Stepwise changes to a 71-residue minibinder against a SnoaL-like domain-containing protein from Pseudomonadota

An aspartate on an exposed loop is the most distinctive residue of the site considered here. It carries a negative charge beside a patch that is otherwise largely greasy, with a histidine close by in the same loop. The target is a SnoaL-like domain-containing protein from Pseudomonadota, and the binder is a minibinder of 71 residues. Structures and outcomes alike were computed, the verdicts on binding being drawn from scores given to interfaces in predicted structures; nothing was measured, and whether any of these designs really binds is unknown.

Target sequence: MNPPHHFPTPEDAERAFYDALSAGDTDALMAIWAEDEDVVCVHPTGVQLMGSDPIRESWRSIFASARLRVTPEPVAHWQGMLLSIHHLVETLFVGDDPAPHGPLHVTHVYSRGAHGWRLVSRHASAAGEQAETAEPAASHTLH

Starting binder sequence: MPAKTVSELFEELKEIYREARRRGESVSEAISRELEQYPLPPVFQLSAPADPRRRQRYLRRYFERRLRRAQ

The aspartate is Asp97 of the target, and the histidine is His101. In the starting model, the binder's fourth helix faced both: Arg69 formed a salt bridge with Asp97, Tyr62 and Arg66 lay against the same residue, and Tyr58 hydrogen-bonded to His101. The greasy part of the site, formed by the target's Trp59, Ile62, Ala66, Leu68 and Val94, was covered by Val6 on the binder's first helix and by Val43 and Leu46 on its third. Pro42 sat against Ser61, Ile62 and Ser65 of the target. In each round below, one or more changes were made to the best design so far, called the baseline.

The first round put methionine in place of Val43, tyrosine in place of Ala48 and lysine in place of Tyr58. Val43 had rested on the target's Ile62, Ala66, Leu68 and Val94, with its backbone hydrogen-bonded to Ser65. Ala48, in a loop, came only marginally close to Pro44 and Thr45, and Tyr58 held its hydrogen bond to His101. The interaction made by this variant was predicted to lose much of its strength against the baseline, which stayed as it was. The model gave no complex reliable enough to read new contacts from. Three changes were made together, so the loss cannot be assigned to any one of them.

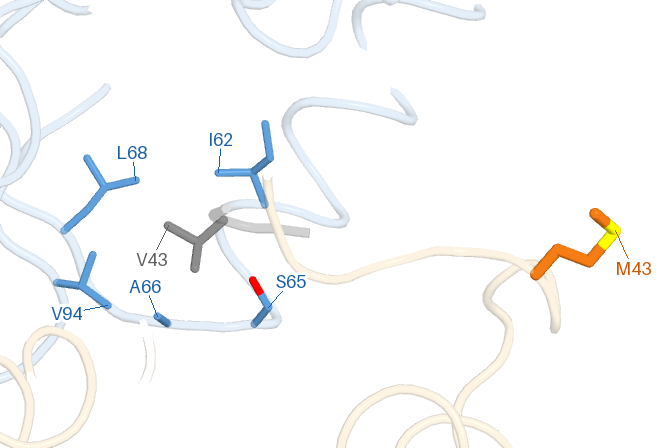
Methionine in place of Val43, laid onto the earlier design's pose, with the old side chain in gray, the new one in orange and the target's Ile62, Ser65, Ala66, Leu68 and Val94 in blue. Dashes in these pictures mark polar contacts in a single prediction; some don't hold up in repeat predictions, and the text doesn't count them.

The second round put isoleucine in place of Ser47, proline in place of Ala50 and leucine in place of Arg66. Ser47, on the third helix, had touched the target's His101; Ala50, in the following loop, had touched Thr45; and Arg66, on the fourth helix, had lain against Asp97. Set against the baseline, the triple variant was predicted to be the stronger binder, and it became the new baseline. All three new residues kept the contacts of the old ones. The neighbouring Arg65 gained a salt bridge with Asp97, while Phe44 lost its contact with His101. The added salt bridge may have contributed, since it pairs opposite charges, but the three changes were not tested apart.

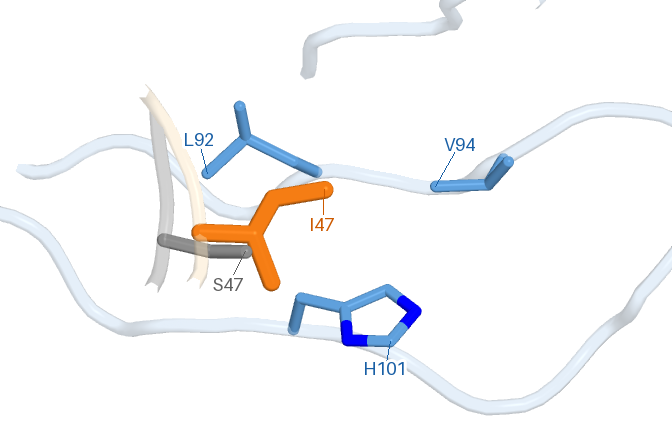
Isoleucine in place of Ser47, with the target's Leu92, Val94 and His101.

In the third round, isoleucine replaced Leu46 and tryptophan replaced Arg55. Leu46 had been packed among the target's His43, Trp59, Ile62 and Leu92, whereas Arg55, on the fourth helix, had no steady contact with the target. The pair of changes was predicted to render the binder less potent at binding the target, and the baseline was kept. Ile46 held all the old contacts and added Pro44 and Leu68; Trp55 touched nothing steadily. The contacts, if anything richer, do not explain the loss.

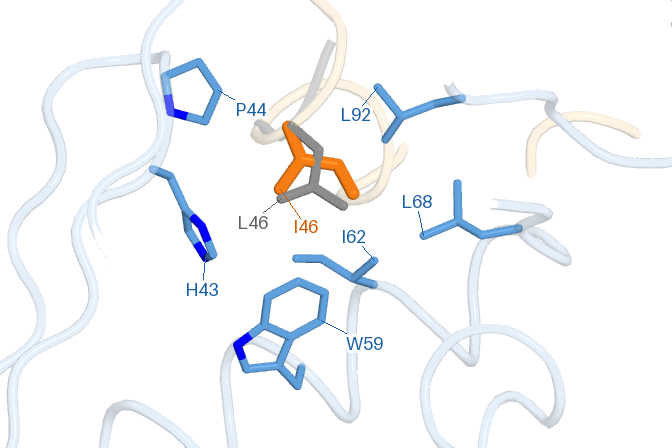
Isoleucine in place of Leu46, with the target's His43, Pro44, Trp59, Ile62, Leu68 and Leu92.

The fourth round placed tryptophan at Val6 and lysine at Arg69. Val6 had been held by a hydrogen bond between its backbone and that of the target's Ser65, with its side chain against Ala66 and Val94. Arg69 had formed a salt bridge with Asp97. The interaction made by the double variant was predicted to lose strength against the baseline, which was retained. Trp6 kept the backbone bond and the contact with Val94, but exchanged Ala66 for Asp97. Lys69 made no steady contact, and Arg65 also lost its salt bridge, although Tyr62 gained a hydrogen bond to Asp97. The loss of both salt bridges to Asp97 is a likely contributor, though the two changes cannot be separated.

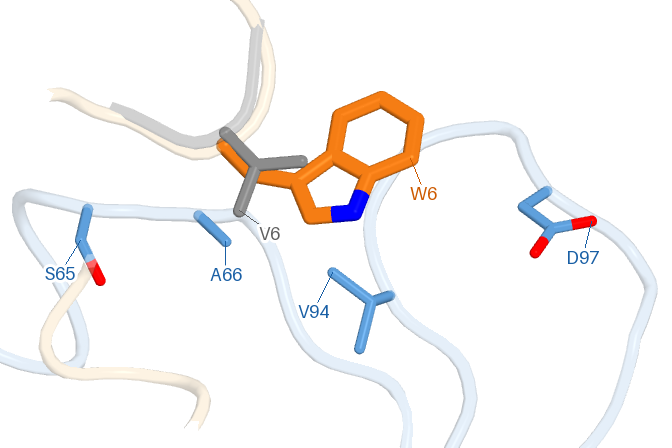
Tryptophan in place of Val6, with the target's Ser65, Ala66, Val94 and Asp97.

The fifth round made a single change, tyrosine in place of Phe44 on the third helix, where the phenylalanine only grazed the target's Thr45. Compared with the baseline, the tyrosine variant was predicted to be weaker, and it was not carried forward. Tyr44 grazed Thr45 just as its predecessor had, while Tyr62 of the binder gained both packing and a hydrogen bond at Asp97. Nothing in these contacts accounts for the result.

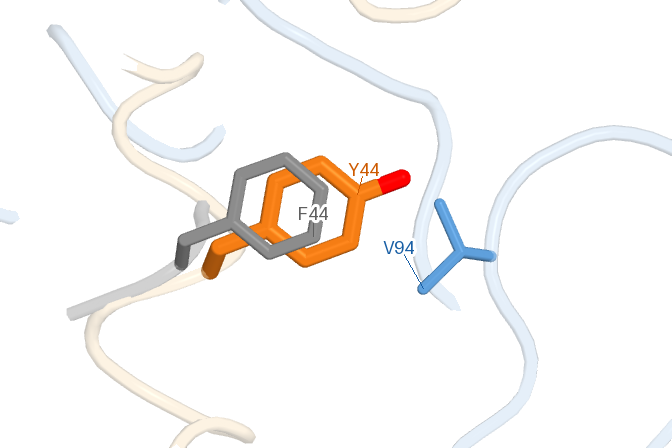
Tyrosine in place of Phe44, with the target's Val94.

The sixth round put histidine in place of Tyr62 and isoleucine in place of Arg65, both on the fourth helix. Tyr62 had packed against the target's His101, and Arg65 had formed its salt bridge with Asp97. Together the changes were predicted to render the binder far less potent at binding the target, so the baseline stood. His62 still lay against His101 and gained a hydrogen bond to Asp97, but Ile65 touched nothing steadily. Isoleucine carries no charge to pair with the aspartate, which probably accounts for part of the loss; the share due to His62 is unknown.

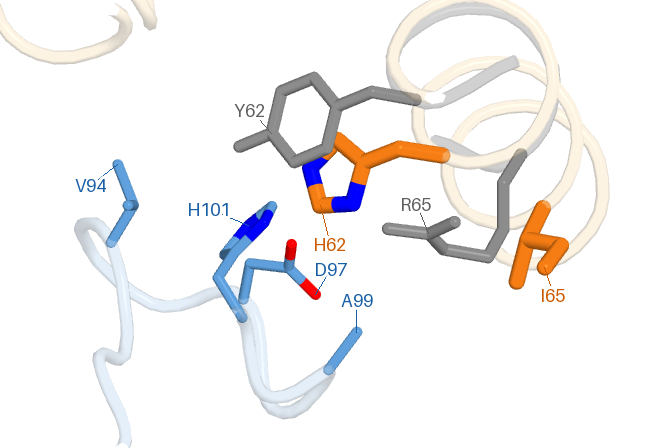
Histidine in place of Tyr62 and isoleucine in place of Arg65, with the target's Val94, Asp97, Ala99 and His101.

In the seventh round, valine replaced Pro41 and arginine replaced Ala48. Both sites lie in loops and were marginal to the interface, Pro41 just reaching the target's Ser65 and Ala48 just reaching Thr45. The interaction made by this variant was predicted to lose a great deal of strength against the baseline, which remained in place. No dependable complex was modelled, so there are no new contacts to compare and no basis for choosing between the two changes.

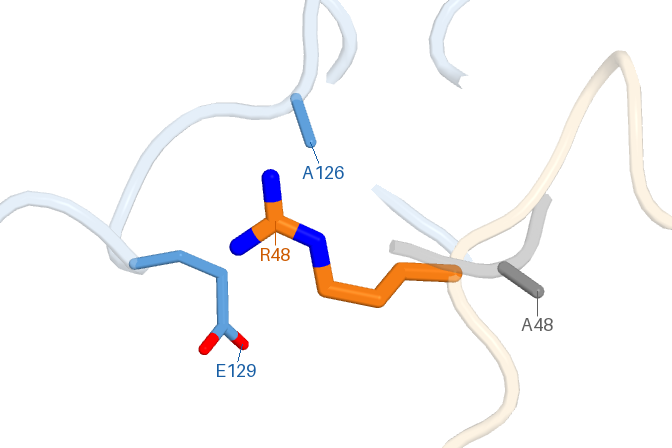
Arginine in place of Ala48, with the target's Ala126 and Glu129.

The eighth round put phenylalanine in place of Tyr62 and alanine in place of Leu66. Tyr62 had packed against the target's His101, and Leu66 against Asp97. Beside the baseline, this variant was predicted to be weaker, and it was set aside. Phe62 touched both Asp97 and His101, whereas Ala66 made no steady contact. Elsewhere, Val6 lost Val94 and Arg65 lost its salt bridge with Asp97. Alanine is much smaller than leucine, which may be why the contact at position 66 disappeared, but the effect of the missing tyrosine hydroxyl was not isolated.

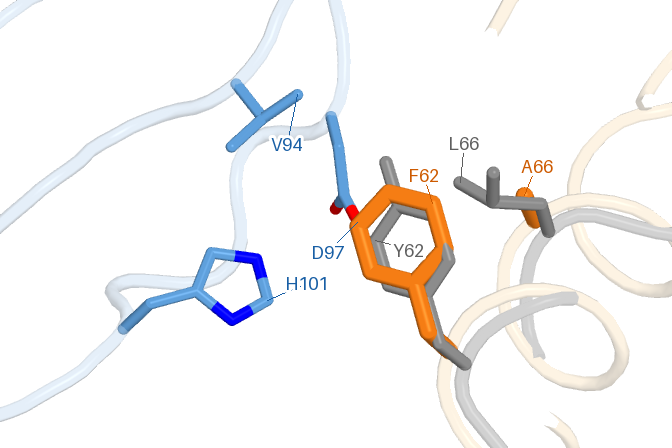
Phenylalanine in place of Tyr62 and alanine in place of Leu66, with the target's Val94, Asp97 and His101.

The ninth round made one change, glutamate in place of Leu40, a loop residue with no steady contact with the target. This change was predicted to render the binder more potent at binding the target, and the variant became the new baseline. Glu40 made no steady contact either. Several contacts elsewhere were in fact lost: Val6 with Val94, Val43 with Ile62 and Pro50 with Thr45. The gain therefore cannot be read from the interface.

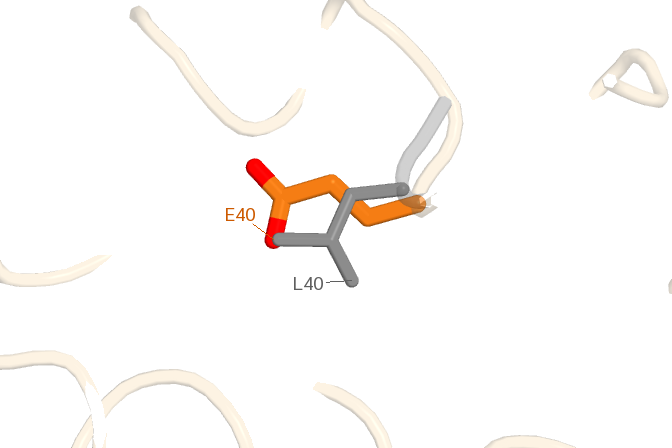
Glutamate in place of Leu40, with no target residue close enough to be drawn.

The tenth round put lysine in place of Pro50, which by now only skirted the target's Pro44, Thr45 and Ala126. The interaction made by the lysine variant was predicted to keep the strength of the baseline, without improving on it, and the proline was retained. Lys50 packed against Thr45. A position so lightly engaged may simply have little influence on the interface.

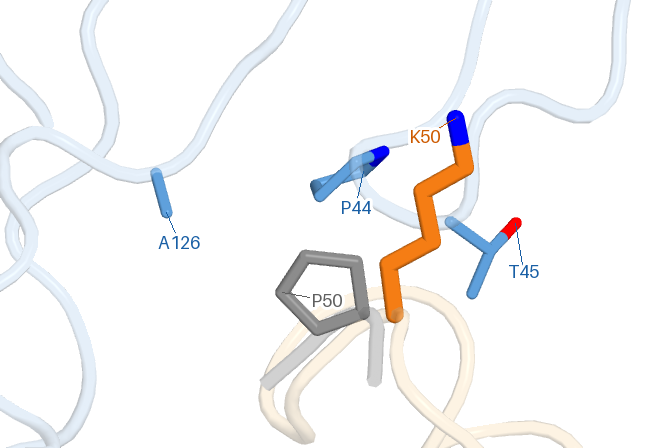
Lysine in place of Pro50, with the target's Pro44, Thr45 and Ala126.

The eleventh round put proline in place of Ala3, near the start of the chain, and tyrosine in place of Phe63 on the fourth helix. Neither old residue had a steady contact with the target. Measured against the baseline, the double variant was predicted to be stronger, and it was carried forward as the new baseline. Neither new residue touched the target steadily, but Val6 regained its contact with Val94. That small recovery may have helped; which change brought it about is not known.

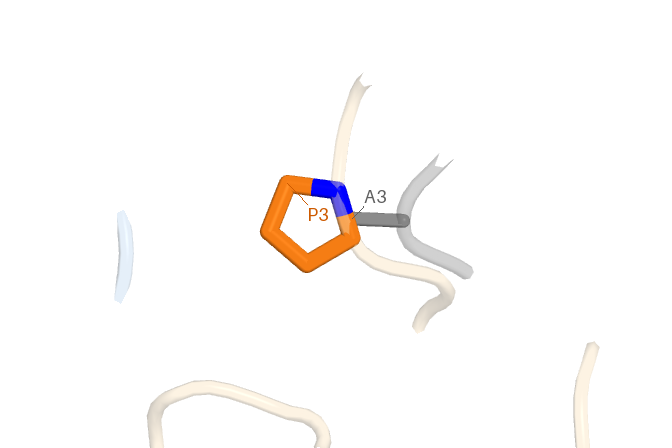
Proline in place of Ala3, with no target residue close enough to be drawn.

The twelfth round put valine in place of Ile16, arginine in place of Glu19 and alanine in place of Pro50. The first two sites, on the first helix, had no steady contact with the target, and Pro50 only brushed Pro44, Thr45 and Ala126. The three changes were predicted to render the binder neither more nor less potent at binding the target, and the baseline was kept. Val16 and Arg19 remained clear of the target, while Ala50 packed against Thr45. The result is in keeping with sites that contribute little to the interface.

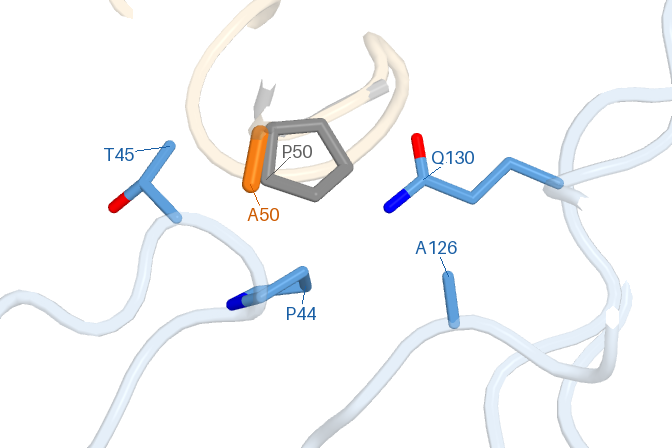
Alanine in place of Pro50, with the target's Pro44, Thr45, Ala126 and Gln130.

The thirteenth round put arginine in place of Pro42 and phenylalanine in place of Val43. Pro42 had packed against the target's Ser61, Ile62 and Ser65; Val43 had packed against Ala66 and Leu68, with its backbone hydrogen-bonded to Ser65. The interaction made by this variant was predicted to lose much of its strength against the baseline, which was kept. Arg42 hydrogen-bonded to Ser61 but no longer touched Ile62 or Ser65. Phe43 kept the backbone bond and packed against Ser65, Ala66 and Val94, giving up Leu68, and Arg65 gained a contact with Ala99. A long, charged arginine is probably a poor substitute for a compact proline beside Ile62, though the phenylalanine may share in the loss.

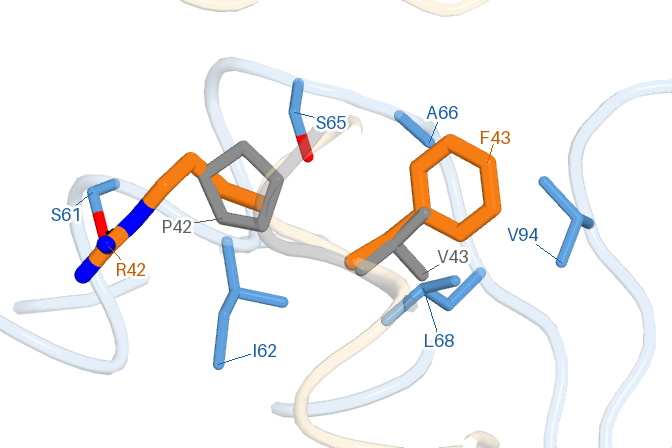
Phenylalanine in place of Val43 and arginine in place of Pro42, with the target's Ser61, Ile62, Ser65, Ala66, Leu68 and Val94.

The fourteenth round changed only Tyr62, which had packed against the target's His101, to isoleucine. Next to the baseline, the isoleucine variant was predicted to be far weaker, and it was not adopted. Ile62 still touched His101, and contacts were even gained elsewhere: Val43 with Val94, Leu46 with Leu68 and Pro50 with Thr45. Isoleucine has neither the aromatic ring nor the hydroxyl of tyrosine, and their absence beside His101 and Asp97 is the likeliest reason for the loss.

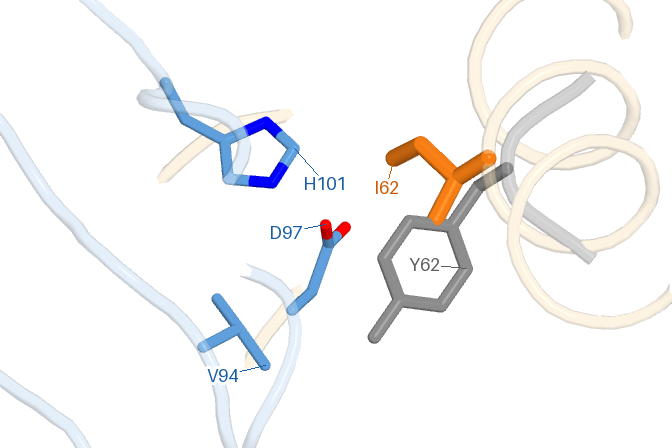
Isoleucine in place of Tyr62, with the target's Val94, Asp97 and His101.

The fifteenth round put tyrosine in place of Pro42, methionine in place of Leu46 and glutamine in place of Leu66. Pro42 had packed against the target's Ser61, Ile62 and Ser65, Leu46 against His43, Trp59, Ile62 and Leu92, and Leu66 had only touched the edge of Asp97. The combination was predicted to render the binder far less potent at binding the target, and the baseline stayed. The binder moved to a different placement in the model, and none of the three new residues had a steady contact. Val6 lost Val94, and Arg65 lost its salt bridge with Asp97. The bulk of tyrosine at the proline's site may have helped to displace the binder, but the changes were not tested singly.

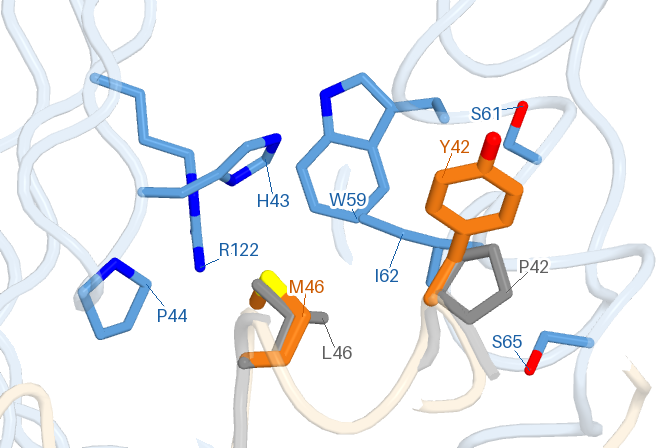
Methionine in place of Leu46 and tyrosine in place of Pro42, with the target's His43, Pro44, Trp59, Ser61, Ile62, Ser65 and Arg122.

The sixteenth round put proline in place of Lys4, glutamine in place of Ile47 and glutamate in place of Arg54. Lys4 had come just within reach of the target's Ser65, Ile47 had packed against Leu92 and His101, and Arg54 had formed salt bridges with Glu129 and Glu132. The interaction made by this variant was predicted to be far weaker than that of the baseline, which was left unchanged. No trustworthy complex was modelled. Glutamate at position 54 would be expected to repel the two target glutamates, a plausible but unisolated cause.

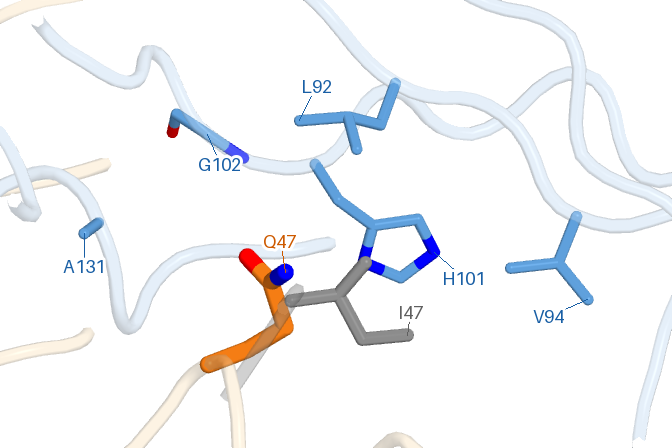
Glutamine in place of Ile47, laid onto the earlier design's pose, with the target's Leu92, Val94, His101, Gly102 and Ala131.

The best design overall was therefore the baseline set in the eleventh round. It differs from the start by proline at position 3, glutamate at 40, isoleucine at 47, proline at 50, tyrosine at 63 and leucine at 66, and it was predicted to bind far better than the starting design.

Final binder sequence: MPPKTVSELFEELKEIYREARRRGESVSEAISRELEQYPEPPVFQLIAPPDPRRRQRYLRRYYERLLRRAQ

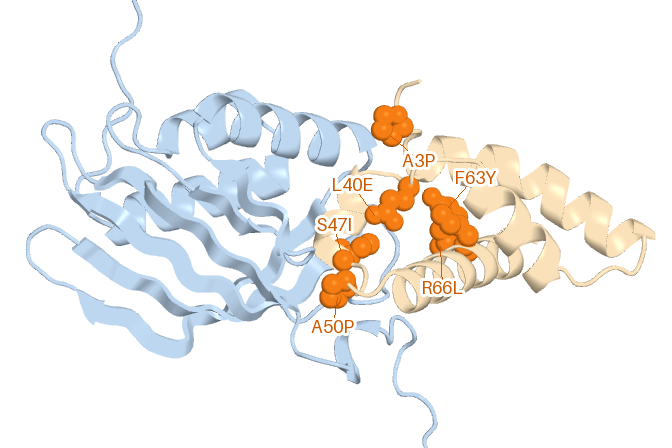
The whole final complex, with the target in pale blue, the binder in pale orange and the side chains that differ from the start shown as orange spheres.

Taken together, the predictions favor a binder that covers the target's greasy patch with compact side chains and meets its acidic residues with arginines. At the patch, they favor valine at positions 6 and 43, proline at 42, leucine at 46 and isoleucine at 47. Bulkier, more flexible or polar substitutes there all accompanied losses, though always alongside other changes. Position 62 is the clearest case: tyrosine is favored beside His101 and Asp97, and isoleucine alone was costly. Arginine is favored at 65 and 69, facing Asp97, and at 54, facing Glu129 and Glu132, where an acidic side chain is best avoided; this advice too rests on combined changes. Tyrosine at 58, bonded to His101, and a small residue at 48 are best kept, with the same reservation. Position 50 tolerates proline, lysine or alanine. Finally, contact is not the whole account: glutamate was favored over leucine at position 40, and phenylalanine over tyrosine at 44, for reasons the modelled interface does not show.